# Recognition of a calcineurin-like phosphoesterase domain by a minibinder

The target was a calcineurin-like phosphoesterase domain-containing protein from the Terrabacteria group.

Target sequence, possibly a single domain: MIFFTSDLHFGHENCIRLCNRPFSSIEEMDETLIENWNHKVTGKDTVYILGDLIYRSQKPPEEYLRRLRGKKHLILGNHDRGWIRSCQTEQFFESVNNLLYVADGKRQYTLCHYPMMSWPHIMRCYMVFGHIHGNTDADYWPLIQANERMLNAGVDVNHFEPVTFEEMEANNLLHKGQSKSGLEVQP

Starting binder sequence: GMSLRERRKLLSRLQEAIFDYEPDPVRGEPSEEALRAAGDAHESARQVIEAGESDEQLEAPFQVAYEIL

All structures and binding outcomes described here were computed rather than measured.

## The surface around target Leu18

The first candidate combined two binder mutations, Phe19 to Tyr and Leu35 to Ile, and relative to the starting sequence it was predicted to disfavor complex formation. Phe19, on helix 1, had nestled among target His9, His12, Cys15, Leu18, Cys19 and His133, with a backbone hydrogen bond to His79. Leu35, on helix 2, had rested against target Arg56 and made a backbone hydrogen bond to Asn14. The candidate could not be placed reliably on the target. An added hydroxyl in a crowded site or a β-branched residue in a helix could each have been responsible, and neither mutation was kept.

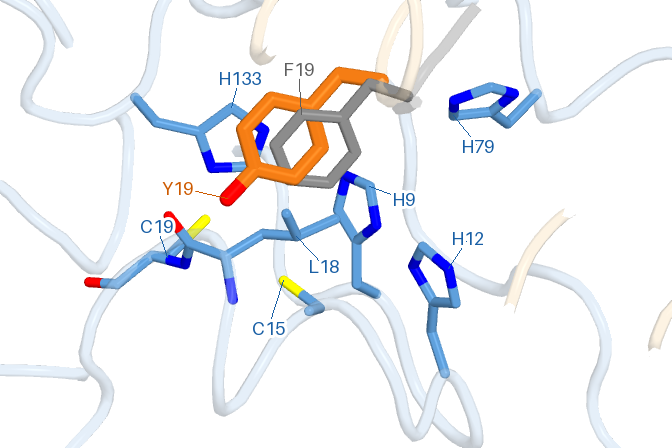
Phe19 to Tyr, with the old side chain in gray, the new one in orange, and target residues including His9, His12, Leu18 and His133 in blue. Here and below, any dashes link polar atoms that lie close in one sampled model; some don't hold up in repeat predictions, and the text doesn't count them.

For His42 to Leu, on binder helix 2, the model indicated impaired binding. The histidine had lain against target Leu18, whereas the leucine candidate had no well-defined bound position. Greater hydrophobicity was apparently not enough here, and the flat ring may have mattered. The parent sequence kept His42.

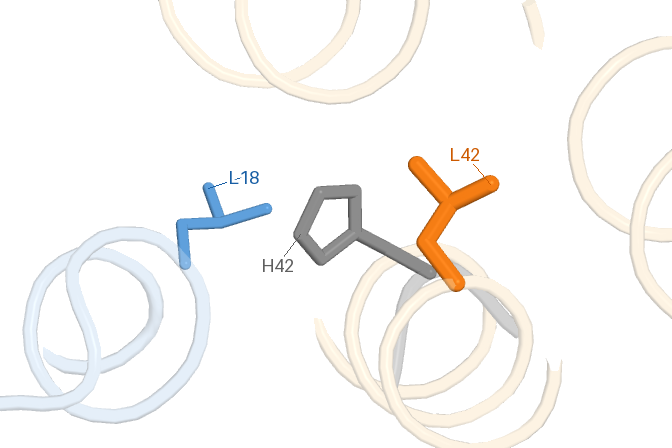
His42 to Leu beside target Leu18, with the candidate laid onto the earlier design's pose.

## Polar contacts along the two helices

In the predictions, Arg5 to Glu together with Asp20 to Asn, both on binder helix 1, appeared neutral. Arg5 had only grazed target Gly182 and Leu183, and Glu5 found no lasting partner. Asp20 had brushed target His79 and His131, while Asn20 formed a hydrogen bond to Asn78. Binder Glu16 also gained packing against target Tyr140. The new contacts brought no net advantage, and the pair was not carried forward.

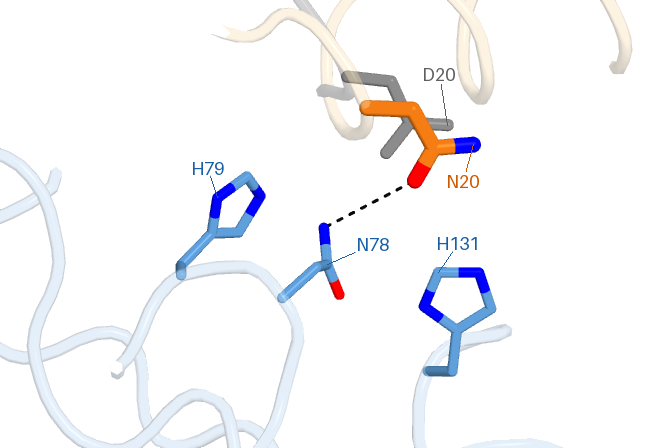
Asp20 to Asn, with target Asn78, His79 and His131.

When introduced into binder helix 2, Asp40 to Gln improved predicted binding. A salt bridge with target Arg17 gave way to simple packing against that residue. Binder Arg46 came to rest on target Asn20, while binder Arg36 sat close to the like charge of target Arg17. The added packing may have outweighed the poorer electrostatics, although the contacts did not clearly explain the gain. This candidate became the parent sequence.

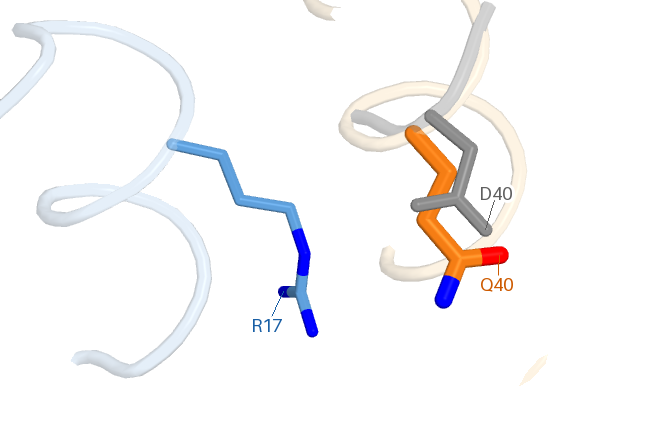
Asp40 to Gln, with target Arg17.

## Target residues Asn14 to Asn20

What Ile18 to Val did to modelled binding was weaken it greatly. On binder helix 1, Ile18 had pressed against target Leu18, and with valine no dependable complex emerged. Valine retains the β-branch but is one carbon smaller, which suggested that this hydrophobic contact needed the full reach of isoleucine. Ile18 stayed.

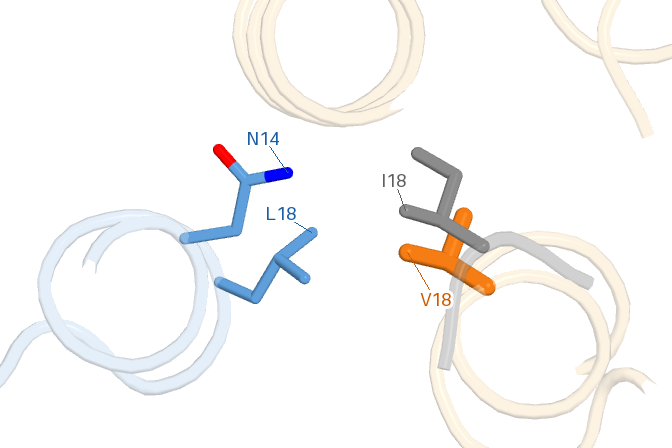
Ile18 to Val, with target Asn14 and Leu18.

The next candidate carried Arg46 to Phe on binder helix 2, and the computed verdict was strongly destabilizing for binding. Arginine had leaned on target Asn20, but the phenylalanine candidate lacked a convincing binding mode. A rigid, nonpolar ring was probably a poor substitute for a flexible, polar side chain beside that amide. The mutation was dropped.

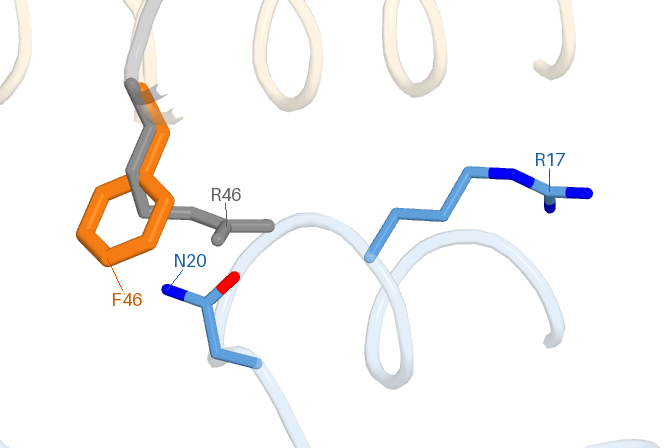
Arg46 to Phe, with target Arg17 and Asn20.

Relative to the parent sequence, Gly39 to Tyr seemed in the model to disfavor complex formation severely. This helix 2 glycine had made only glancing contact with target Asn14, Arg17 and Leu18, and with tyrosine the binder's placement became uncertain. Those light contacts may have marked a close approach with no room for a ring. Glycine was retained.

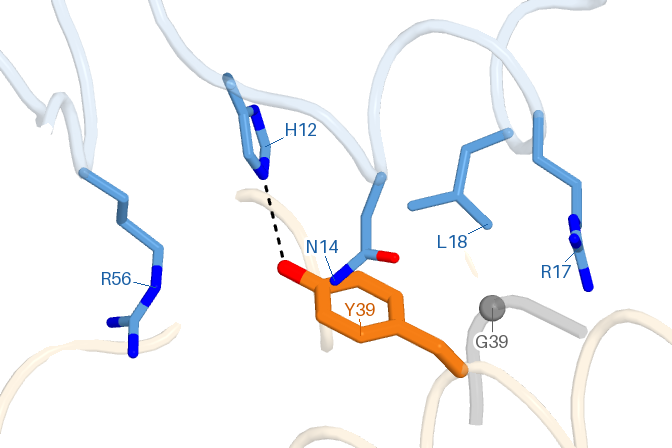
Gly39 to Tyr, with target His12, Asn14, Arg17, Leu18 and Arg56.

The model reported impaired binding for Arg46 to His, a smaller loss than with phenylalanine. Histidine only skimmed target Asn20, against which arginine had packed. Both replacements were shorter and stiffer than arginine, so reach and flexibility plausibly mattered, with the polarity of histidine perhaps softening the loss. The parent sequence was unchanged.

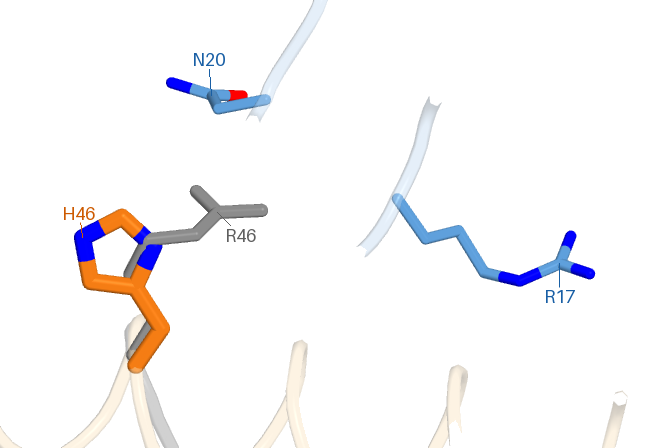
Arg46 to His, with target Arg17 and Asn20.

According to the calculation, Gly39 to Lys appeared to compromise binding badly. The binder's light contact with target Asn14, Arg17 and Leu18 gave way to an unresolved arrangement. Repulsion from Arg17 may have contributed, but because uncharged tyrosine had also fared very poorly, crowding was the simpler inference. Gly39 again remained.

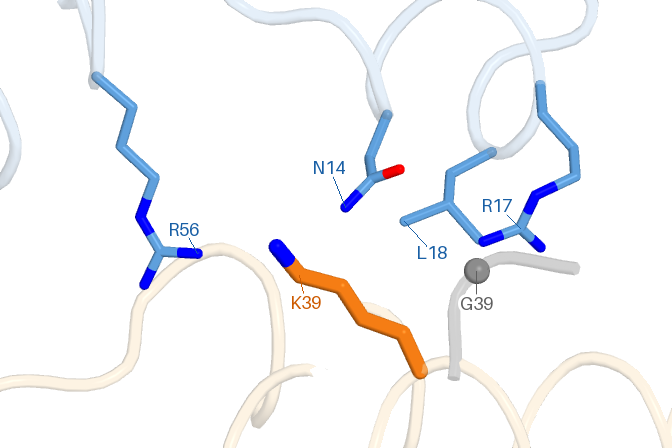
Gly39 to Lys, with target Asn14, Arg17, Leu18 and Arg56.

Placed in binder helix 2, Leu35 to Asn had essentially no effect on predicted binding. Asparagine preserved both the backbone hydrogen bond to target Asn14 and the packing against Arg56, and it added a further hydrogen bond to Asn14. Meanwhile, binder Glu29 lost its salt bridge with target Arg56. The gain and loss may have cancelled, and the parent sequence kept leucine.

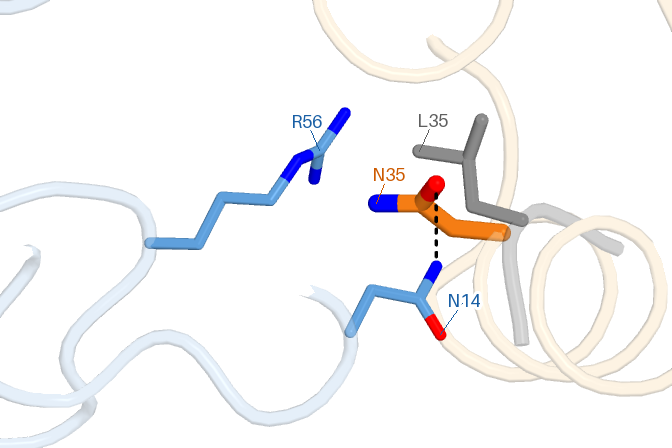
Leu35 to Asn, with target Asn14 and Arg56.

## The target loops and Arg17

The effect of Pro23 to Ser was to strengthen modelled binding. Pro23, on binder helix 1, had had no consistent partner, and serine made only light contact with target Tyr55, Asn78 and His79. The larger change lay next door, where binder Glu22 gained a hydrogen bond to target His12 and a backbone hydrogen bond to Tyr55. Binder Phe19 gave up its packing against target His9 and Cys15 and its backbone hydrogen bond to His79. Removing proline's constraint probably let this stretch of backbone settle differently against the target loops. Ser23 joined Gln40 in the parent sequence.

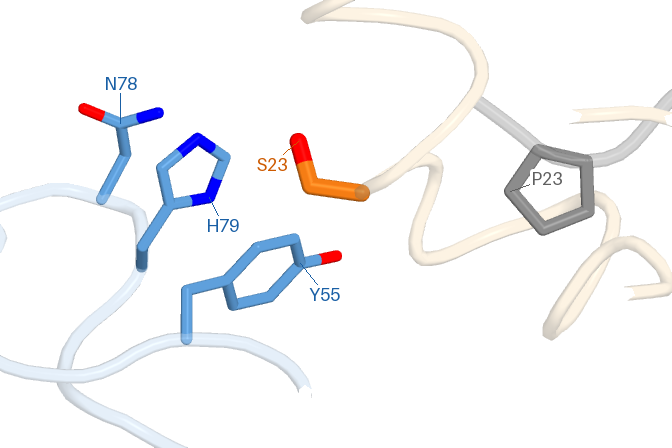
Pro23 to Ser, with target Tyr55, Asn78 and His79 and the old binder laid onto the new pose.

The following mutation, Gln40 to Asp, restored the binder's starting residue and was computed to be stabilizing for binding. The salt bridge with target Arg17 returned in place of packing, and binder Arg36 no longer crowded that positive charge. Binder Phe19 gained packing and Glu22 a hydrogen bond with target His79, while binder Ser23 settled against target Asn78. Binder Arg46 lost its contacts with target Asn20.

Glutamine had been preferred when position 23 was proline, so the better choice at position 40 evidently depended on the rest of the binder, perhaps through how it was seated. Asp40 was carried forward with Ser23.

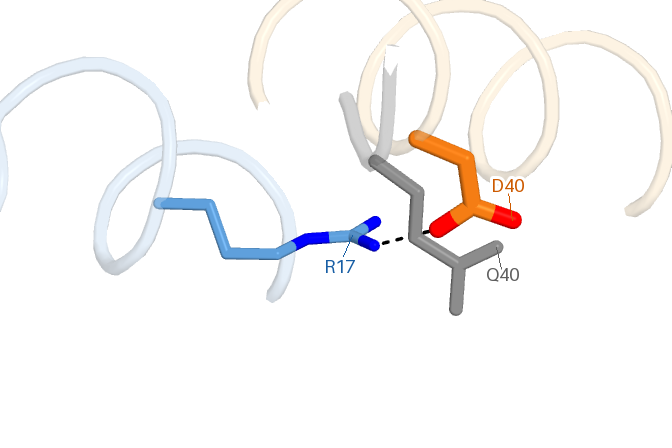
Gln40 to Asp, with target Arg17.

Compared with this parent sequence, Glu29 to Leu was predicted to disfavor complex formation. From a binder loop, Glu29 had formed a salt bridge with target Arg56, which leucine scarcely reached. The missing negative charge was a likely cause, although the Asn35 candidate had lost the same bridge without a net penalty. Glu29 was kept.

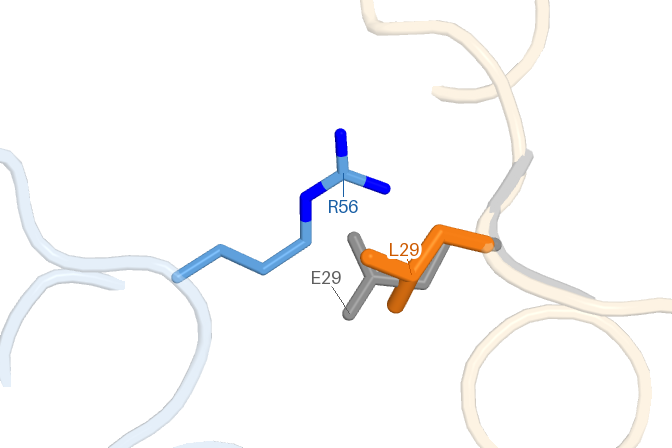
Glu29 to Leu, with target Arg56.

For Glu22 to Lys, the model returned greatly impaired binding. Binder Glu22 had by then formed hydrogen bonds to target His12, Asn14 and His79, and it engaged Tyr55 through packing and a backbone hydrogen bond. The lysine candidate gave no trustworthy complex and was set aside. Replacing a negative hydrogen-bond acceptor with a longer, positive donor presumably dismantled this network.

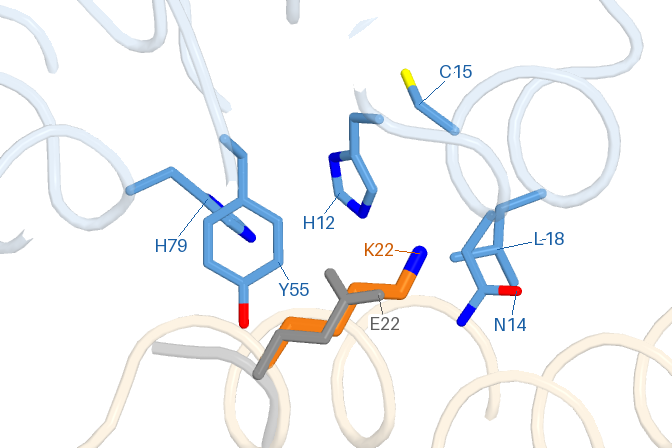
Glu22 to Lys laid onto the earlier design's pose, with target residues including His12, Asn14, Tyr55 and His79.

In the calculation, Glu16 to Asp combined with Glu22 to Asp appeared to compromise binding heavily. Both helix 1 mutations kept the charge while shortening the side chain. Asp16 retained the hydrogen bond to target Tyr140 and added one to Asn135. Asp22 stayed in contact with target His12, Tyr55 and His79 and gained a salt bridge with Arg56, but lost the hydrogen bonds to Asn14 and His79.

Among other shifts, binder Ser12 gained a hydrogen bond to the backbone of target Ala138, while binder Gln15 and Ser23 lost their hydrogen bonds with target Leu18 and Arg81, respectively. The shorter acids may have pulled the helix out of register, but the contacts did not explain so large a loss, and neither mutation could be blamed alone. Both glutamates stayed.

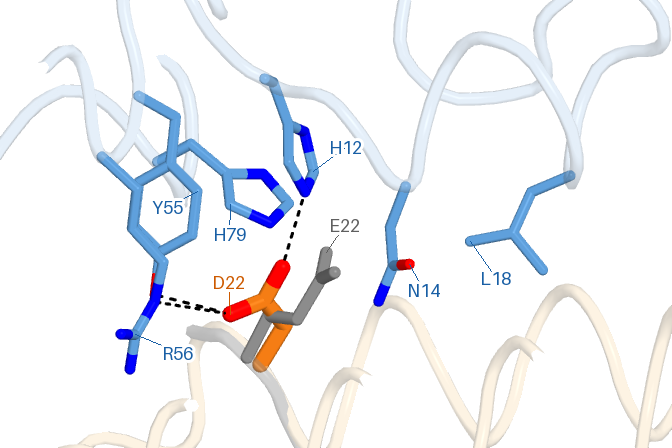
Glu22 to Asp, with target residues including His12, Asn14, Tyr55, Arg56 and His79.

## Helix 2 opposite target Arg17 and Leu18

When introduced together into the binder, Ala38 to Leu and His42 to Phe improved predicted binding. Position 38 made no persistent target contact with either side chain. His42 had packed against target Leu18, whereas Phe42 covered both Leu18 and Arg17. Given the earlier loss with Leu42, a broad aromatic face plausibly suited this patch. Leu38 could also have helped by supporting the binder's fold, so the credit could not be divided. Both mutations were kept.

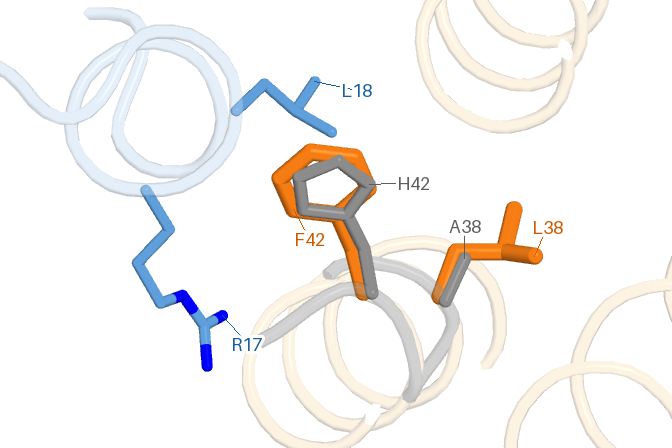
His42 to Phe and Ala38 to Leu, with target Arg17 and Leu18.

## The interface as a whole

This last candidate was the best overall. It differed from the start by Pro23 to Ser, Ala38 to Leu and His42 to Phe, and it was predicted to bind far better, with a confidently modelled interface.

Final binder sequence: GMSLRERRKLLSRLQEAIFDYESDPVRGEPSEEALRALGDAFESARQVIEAGESDEQLEAPFQVAYEIL

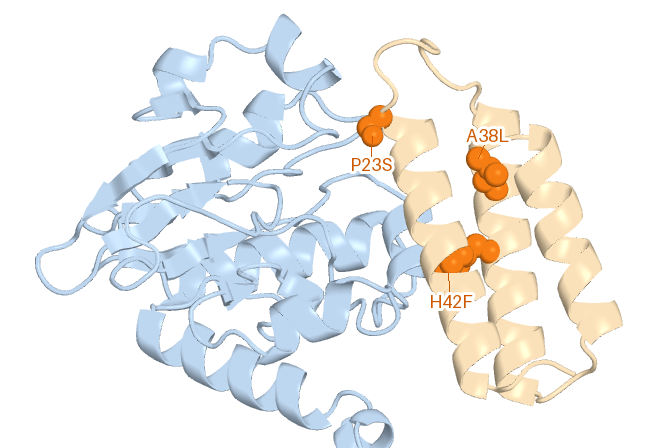
The final complex, with the target in pale blue, the binder in pale orange and the side chains that differ from the start as orange spheres.

The predictions favored a binder that surrounded target Leu18 with nonpolar side chains: isoleucine at 18 and phenylalanine at 19 and 42, the last tested only alongside Leu38. Beside this cluster they favored a glutamate at 22 to reach target His12, Asn14 and His79, and serine rather than proline at 23.

Complementary charges lined the rest of the modelled interface. Binder Glu29 and Glu32 paired with target Arg56, and binder Asp40, preferred once Ser23 was present, paired with target Arg17. Binder Lys9 and Arg13 met target Asp139, although neither was varied. Position 35 tolerated leucine or asparagine.

The predictions argued against bulk at binder position 39, a smaller residue at 18, leucine at 29 or 42, a ring in place of Arg46, a positive charge at 22, and shortening the acids at 16 and 22 together.